Researcher: The target is an HPt domain-containing protein from Nitrospira, possibly just one domain of it: MMHHHAEPGSDKIPVRIDSSLEAIIPGFLANRQRDLTTIESCLKQGDLNTIRMLGHRMKGDGGGYGFDQISVIGDQLERAAMAHNLSALQDHLKGLKDFLARVEIVYIH

The starting nanobody is: QVQLVESGGGSVQAGGSLRLSCAASGVISNIKHMGWFRQAPGKQREFVAAIRVSTGATYYADSVKGRFTITRDNAKNTMYLQMDSLKPEDTAVYYCNAVVGMDGGYEDHYWGQGTQVTVSS

Where do they meet?

Modeller: On a mostly helical target surface, with hydrophobic Leu21, Ile24, Phe28 and Tyr65 alongside polar Asn31, Arg34, Asp35, Arg57 and Asp61. The binder uses its CDR loops and its framework. All structures and binding outcomes here are computed, not measured. Numbering runs sequentially along each chain, and edited residues are always the binder's.

Researcher: What does His109 to Tyr do in CDR3?

Modeller: Predicted binding is improved, and this variant becomes the parent, the design that further edits build on. Histidine packs against target Phe28 and Tyr65 and hydrogen-bonds to the latter. Tyrosine gives up that bond but keeps the packing and also reaches target Asn31 and Asp61. The larger ring probably fills the space better.

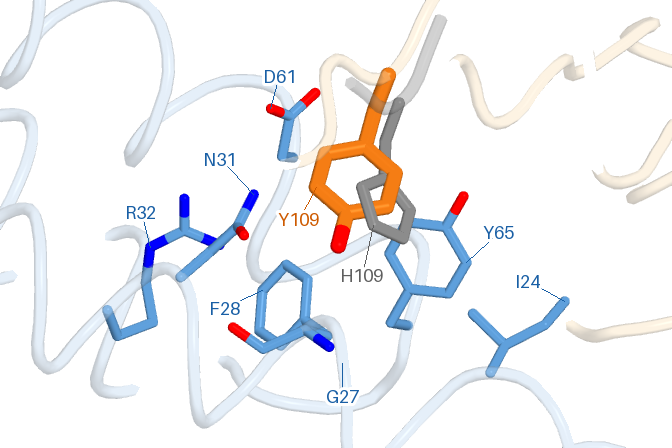
His109 to Tyr near target Phe28, Asn31, Asp61 and Tyr65, with the old side chain gray, the new orange and target residues blue. These views use one predicted model apiece and draw its polar contacts as dashes; the text goes by what most predictions agree on, which may be fewer bonds.

Researcher: And Glu107 to Ile with Tyr109 to Glu?

Modeller: Predicted binding is greatly reduced, so the parent stays. The variant has no reliable pose, leaving only the old contacts to reason from. Glu107 hydrogen-bonds to target Asn31 through its backbone, which isoleucine could also do. Glutamate at 109 is the likelier problem, replacing a ring with negative charge near target Asp61.

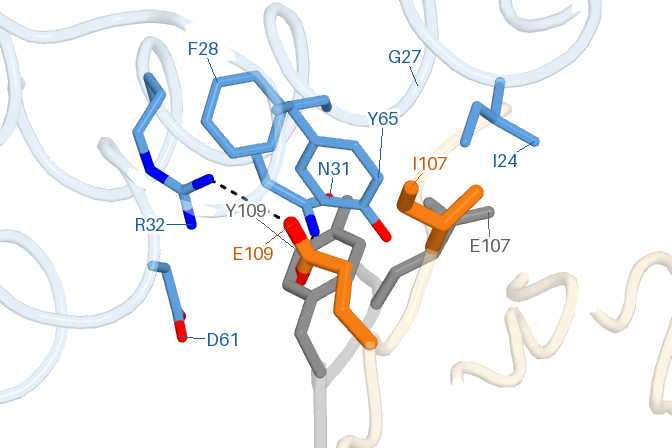
Tyr109 to Glu and Glu107 to Ile, with target Phe28, Asn31 and Asp61.

Researcher: What about His33 to Gln and Glu107 to Asp?

Modeller: The pair is predicted to destabilize the complex severely. No dependable placement emerges. Glutamine removes the CDR1 ring resting on target Ile24, while aspartate keeps the charge but might shift the backbone facing target Asn31. Either could matter.

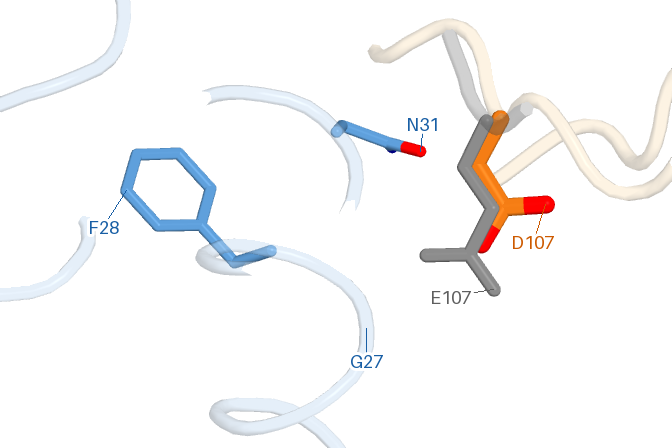
Glu107 to Asp beside target Gly27, Phe28 and Asn31.

Researcher: Arg52 to His, together with Tyr106 to Asp?

Modeller: Predicted binding is sharply reduced, and the pose becomes uncertain. Arg52 in CDR2 only grazes target Ala23, but Tyr106 in CDR3 lies against target Asn31, Arg34 and Asp35 and hydrogen-bonds to Asp35. Aspartate would lose that reach and could repel Asp35.

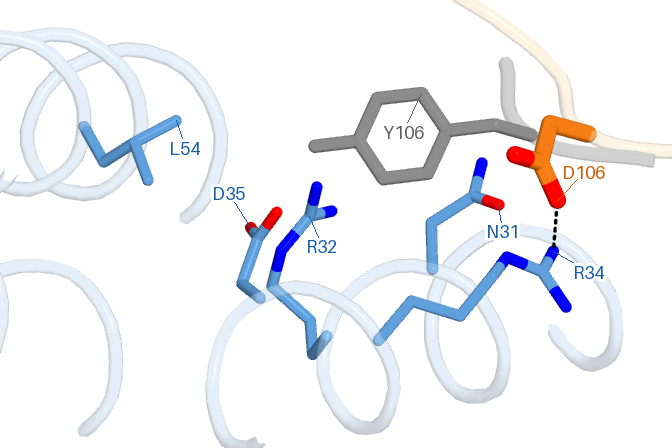
Tyr106 to Asp near target Asn31, Arg34 and Asp35.

Researcher: Suppose we combine His33 to Ser, Met102 to Val and Tyr109 back to His?

Modeller: This is predicted to destabilize the complex greatly. Its geometry is unresolved. Met102 in CDR3 has no lasting target contact. The reversion undoes the earlier gain, and serine may be too small to cover target Ile24.

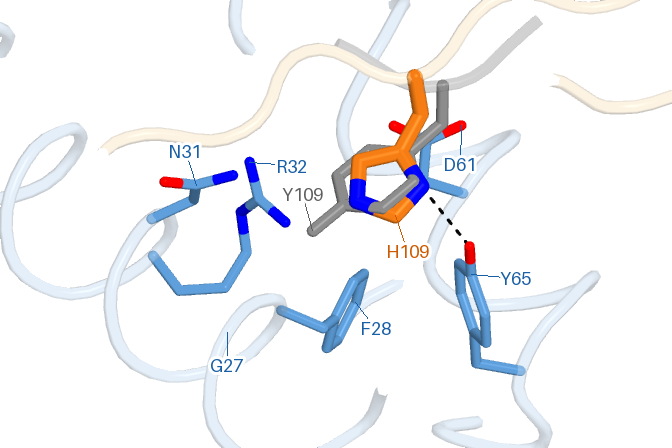
Tyr109 to His near target Phe28, Asp61 and Tyr65.

Researcher: How do Gly104 to Phe, Asp108 to Glu and Tyr109 to Phe fare?

Modeller: Predicted binding is much reduced, with no trustworthy pose. These CDR3 edits add bulk where glycine brushes target Arg34, lengthen the acid that forms a salt bridge with target Arg57, and remove the tyrosine hydroxyl. Their effects cannot be separated.

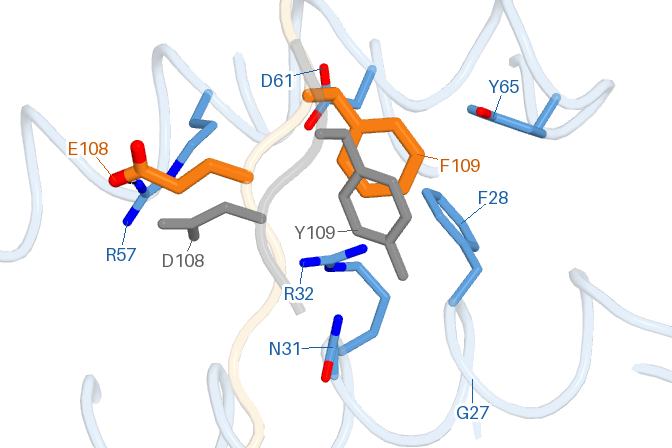
Tyr109 to Phe and Asp108 to Glu, with target Phe28, Arg57 and Tyr65.

Researcher: And Tyr106 to Trp, Asp108 to Leu and Tyr109 to Phe?

Modeller: Together they are predicted to destabilize the complex badly. The binder finds no clear position. Leucine cannot pair with target Arg57, and tryptophan lacks the hydroxyl that can bond to target Asp35, so the loop may become too hydrophobic for these charged partners.

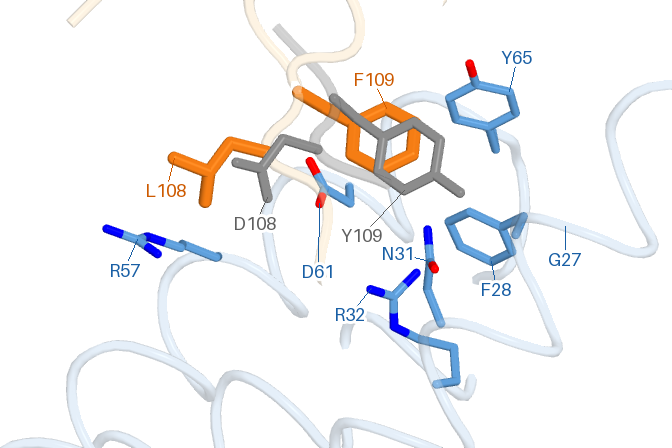
Tyr109 to Phe and Asp108 to Leu, with target Phe28, Arg57 and Tyr65.

Researcher: What happens with Asn97 to Lys and Asp103 to Asn?

Modeller: Predicted binding is heavily reduced, and the docking is indeterminate. Both sit in CDR3, where Asp103 has no regular partner but Asn97 hydrogen-bonds to target Tyr65. A long, charged lysine may not fit where that short amide sits.

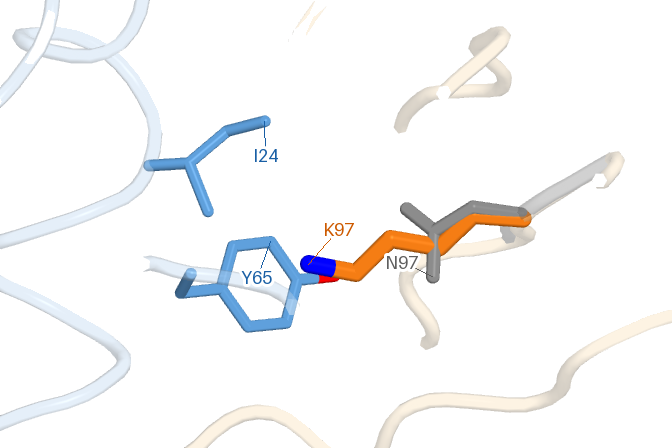
Asn97 to Lys, laid onto the parent's pose, near target Ile24 and Tyr65.

Researcher: What of His33 to Phe with Gly104 to Asp?

Modeller: The combination is predicted to stabilize the complex and becomes the parent. Phenylalanine keeps histidine's contact with target Ile24 and adds Ala23, a nonpolar ring on nonpolar neighbours. Where glycine only skimmed target Arg34, Asp104 makes a salt bridge and a backbone hydrogen bond. Binder Val99 also regains contact with Ile24. Both edits plausibly help, but neither is isolated.

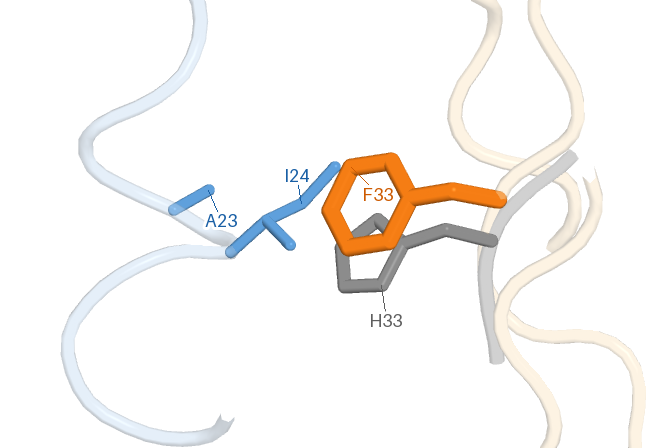
His33 to Phe beside target Ala23 and Ile24.

Researcher: Val99 to Thr on its own?

Modeller: Predicted binding is greatly reduced. Valine, in CDR3, packs against target Ile24, whereas threonine loses that contact and merely grazes target Tyr65. Framework Phe37 and Phe47 also lose touch with target Leu21 and Asp18, respectively. Since the two side chains are similar in shape, a hydroxyl in a hydrophobic spot is the likely cause.

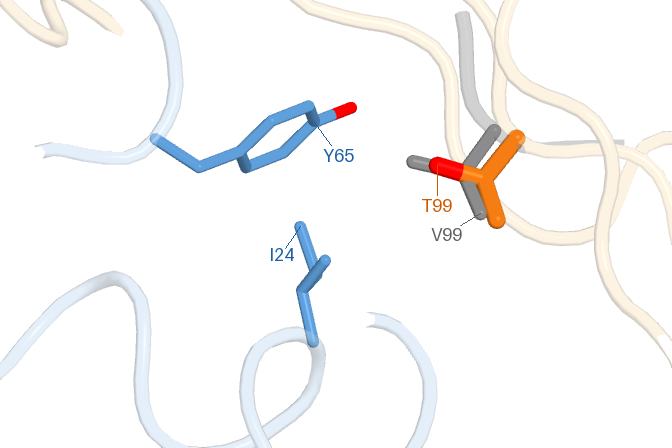
Val99 to Thr near target Ile24 and Tyr65.

Researcher: Asn97 to Gln plus Asp104 to Arg?

Modeller: They are predicted to destabilize the complex strongly. No credible pose remains. Arginine would turn the attraction to target Arg34 into repulsion, and the longer glutamine may misplace the amide that bonds to target Tyr65.

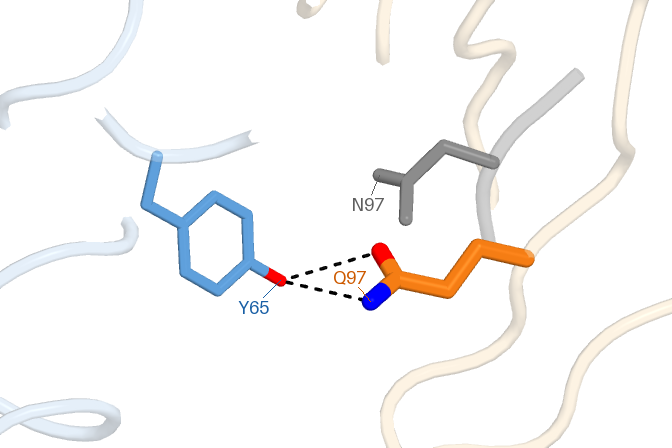
Asn97 to Gln beside target Tyr65.

Researcher: How about Phe33 to Asn, Asp108 to Thr and Tyr109 to Phe?

Modeller: Predicted binding is steeply reduced, without a settled pose. The edits remove the ring on target Ala23 and Ile24, the charge facing target Arg57, and the hydroxyl that in this parent can bond to the backbone of target Phe28. Any of these losses could contribute.

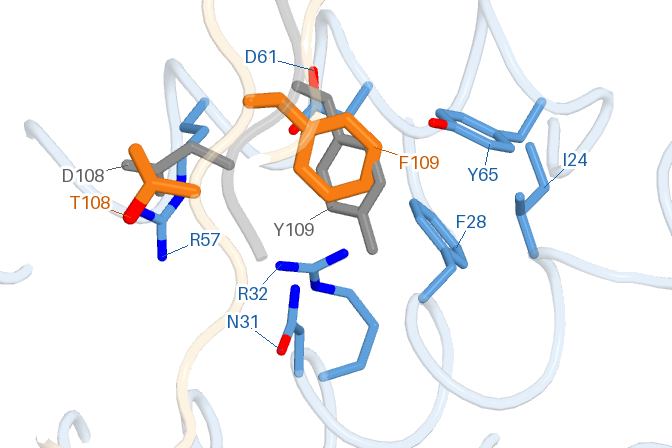
Tyr109 to Phe and Asp108 to Thr, with target Phe28, Arg57 and Tyr65.

Researcher: And Ile28 to Thr with Arg52 to Thr?

Modeller: Predicted binding is improved, making this the parent. Binder position 28, in CDR1, has no steady contact before or after, and position 52 loses its faint touch on target Ala23. Elsewhere, binder Tyr59 and Asn97 gain packing on target Ser20 and Tyr65, respectively, while binder Phe33 leaves Ala23 and Phe37 leaves target Gly64. These shifts do not clearly explain the gain.

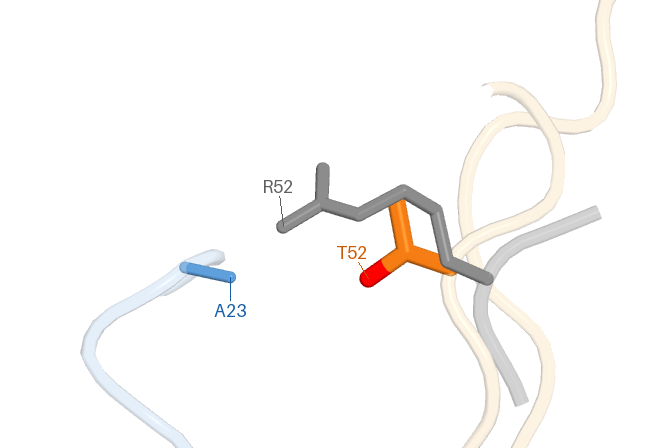
Arg52 to Thr near target Ala23.

Researcher: What comes of Phe33 to Leu, Tyr106 to Ile and Glu107 to Gly?

Modeller: A large reduction in predicted binding, and no well-defined pose. The variant loses rings that lie on target Leu21 and Ile24 and across target Asn31, Arg34 and Asp35. Isoleucine cannot replace the side-chain bond to Asp35, and glycine may loosen the backbone facing Asn31.

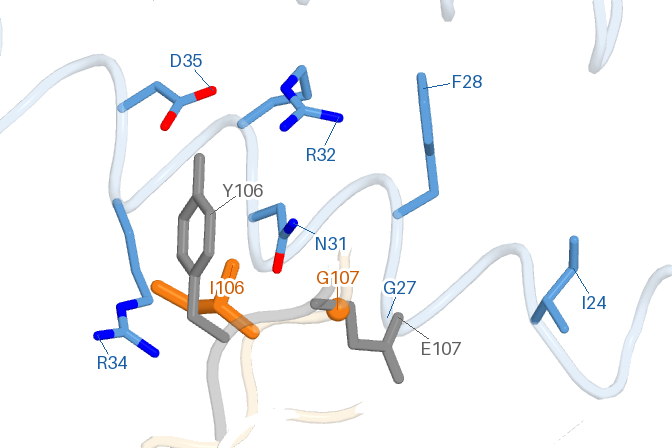
Tyr106 to Ile and Glu107 to Gly, laid onto the parent's pose, near target Asn31, Arg34 and Asp35.

Researcher: Phe33 to Leu with Asp104 to Tyr and Tyr109 to Arg?

Modeller: That set is predicted to destabilize the complex severely. Its arrangement is unclear. The salt bridge to target Arg34 cannot form, and although arginine might pair with target Asp61, it probably replaces ring packing on target Phe28 and Tyr65 poorly.

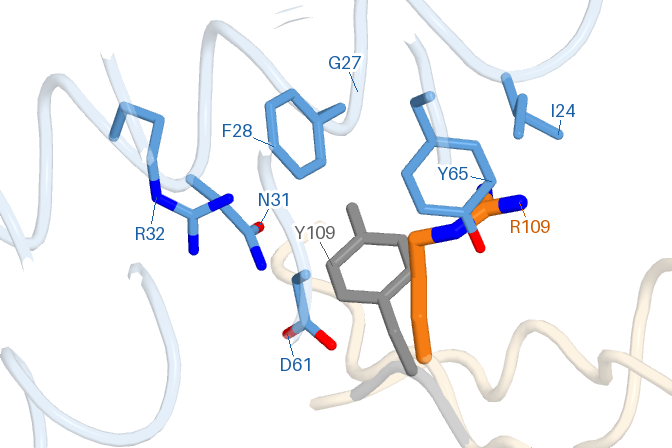
Tyr109 to Arg, laid onto the parent's pose, near target Phe28, Asp61 and Tyr65.

Researcher: Asn97 to Tyr, Val99 to Arg and Tyr109 to Ile?

Modeller: Predicted binding is drastically reduced, with no pose to rely on. Tyrosine at 97 could crowd target Tyr65, arginine brings charge to target Ile24, and isoleucine lacks both ring and hydroxyl for target Phe28.

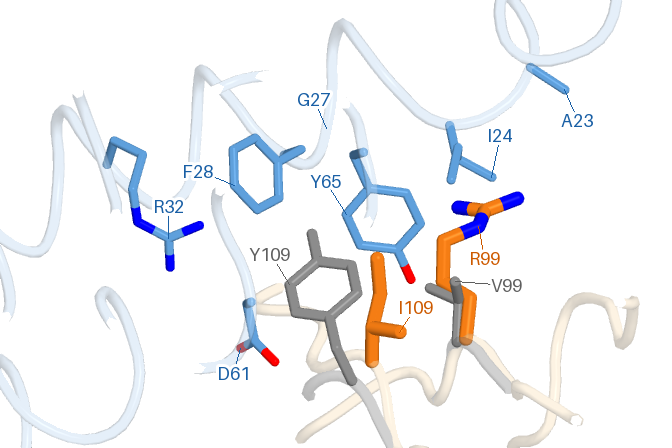
Tyr109 to Ile and Val99 to Arg, laid onto the parent's pose, near target Ile24, Phe28 and Tyr65.

Researcher: What about Tyr59 to His and Val99 to Lys?

Modeller: These are predicted to destabilize the complex greatly. Placement is again doubtful. Tyr59 in CDR2 rests on target Ser20, and histidine at least keeps a ring. Lysine against target Ile24 is more suspect, given the threonine result.

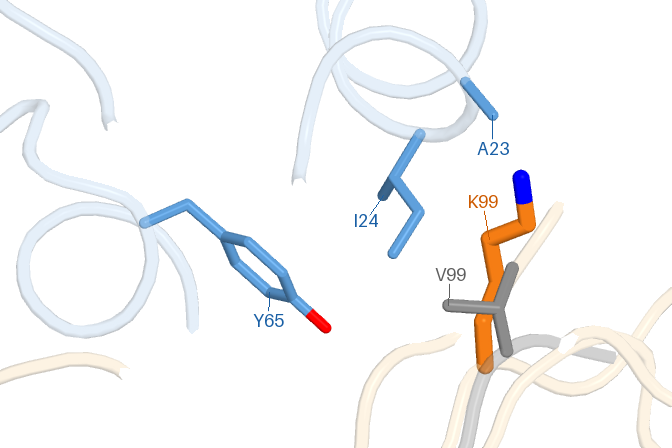
Val99 to Lys near target Ala23, Ile24 and Tyr65.

Researcher: And Tyr109 to Ser alone?

Modeller: Predicted binding is much reduced. Serine touches and hydrogen-bonds to target Tyr65, but loses the packing on target Phe28 and Asp61 and the bond to the Phe28 backbone. Binder Tyr106 also stops packing on target Asp35. A hydroxyl apparently cannot compensate for the missing ring.

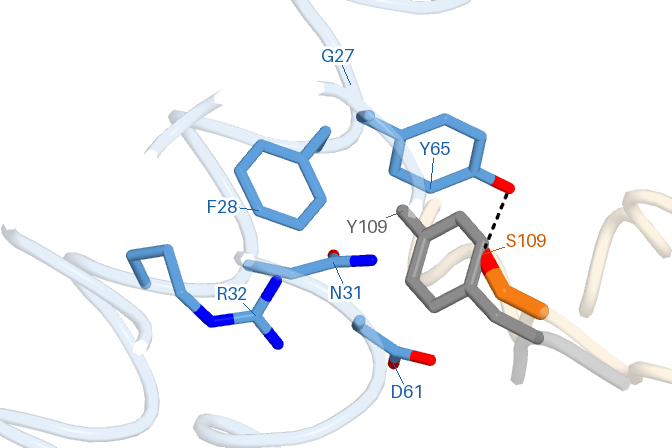
Tyr109 to Ser near target Phe28, Asp61 and Tyr65.

Researcher: How do Tyr59 to Gln, Val99 to Ile and Met102 to Leu fare?

Modeller: They are predicted to stabilize the complex, and all are kept. Gln59 still meets target Ser20, Ile99 still meets target Ile24, and Leu102, like methionine, has no steady contact. Binder Tyr109 loses its bond to the target Phe28 backbone. Isoleucine's extra carbon may fill the hydrophobic spot better, but the contacts do not single out any edit.

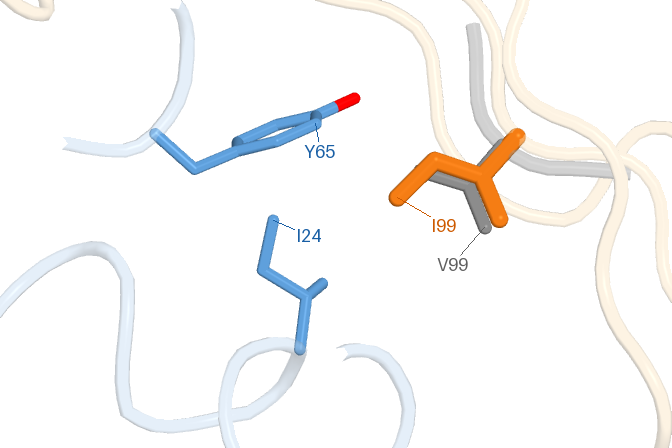
Val99 to Ile near target Ile24 and Tyr65.

Researcher: Which design is best overall?

Modeller: That last variant, with a confidently modelled interface and predicted binding greatly improved over the start: QVQLVESGGGSVQAGGSLRLSCAASGVTSNIKFMGWFRQAPGKQREFVAAITVSTGATQYADSVKGRFTITRDNAKNTMYLQMDSLKPEDTAVYYCNAIVGLDDGYEDYYWGQGTQVTVSS

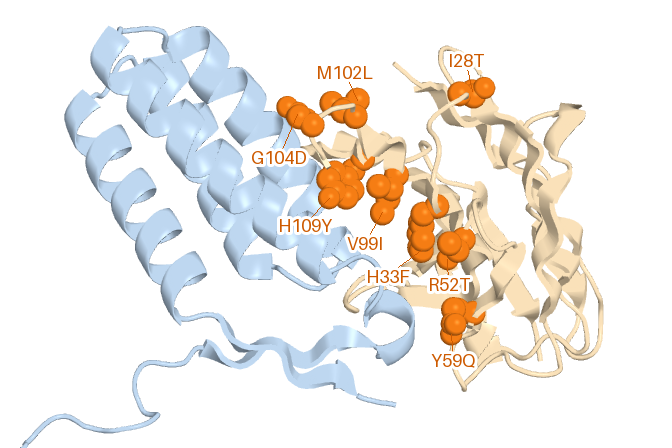
The final complex, with the target pale blue, the binder pale orange and side chains that differ from the start as orange spheres.

Researcher: So what does this target want from a binder?

Modeller: The predictions favor a hydrophobic centre with matched polar partners around it. Single edits give the clearest evidence: tyrosine at binder 109 against target Phe28, Asp61 and Tyr65, and a nonpolar side chain at 99 against target Ile24. Combined edits suggest Phe33 on Ile24, Asn97 bonding to Tyr65, Tyr106 bonding to target Asp35, and aspartates at 104 and 108 facing target Arg34 and Arg57. Framework Phe37, Phe47 and Trp111, never varied, complete the packing around target Leu21 and Tyr65. The predictions argue against shrinking 109 or making 99 polar and, less directly, against enlarging 97, removing the rings at 33 and 106, or losing either salt bridge.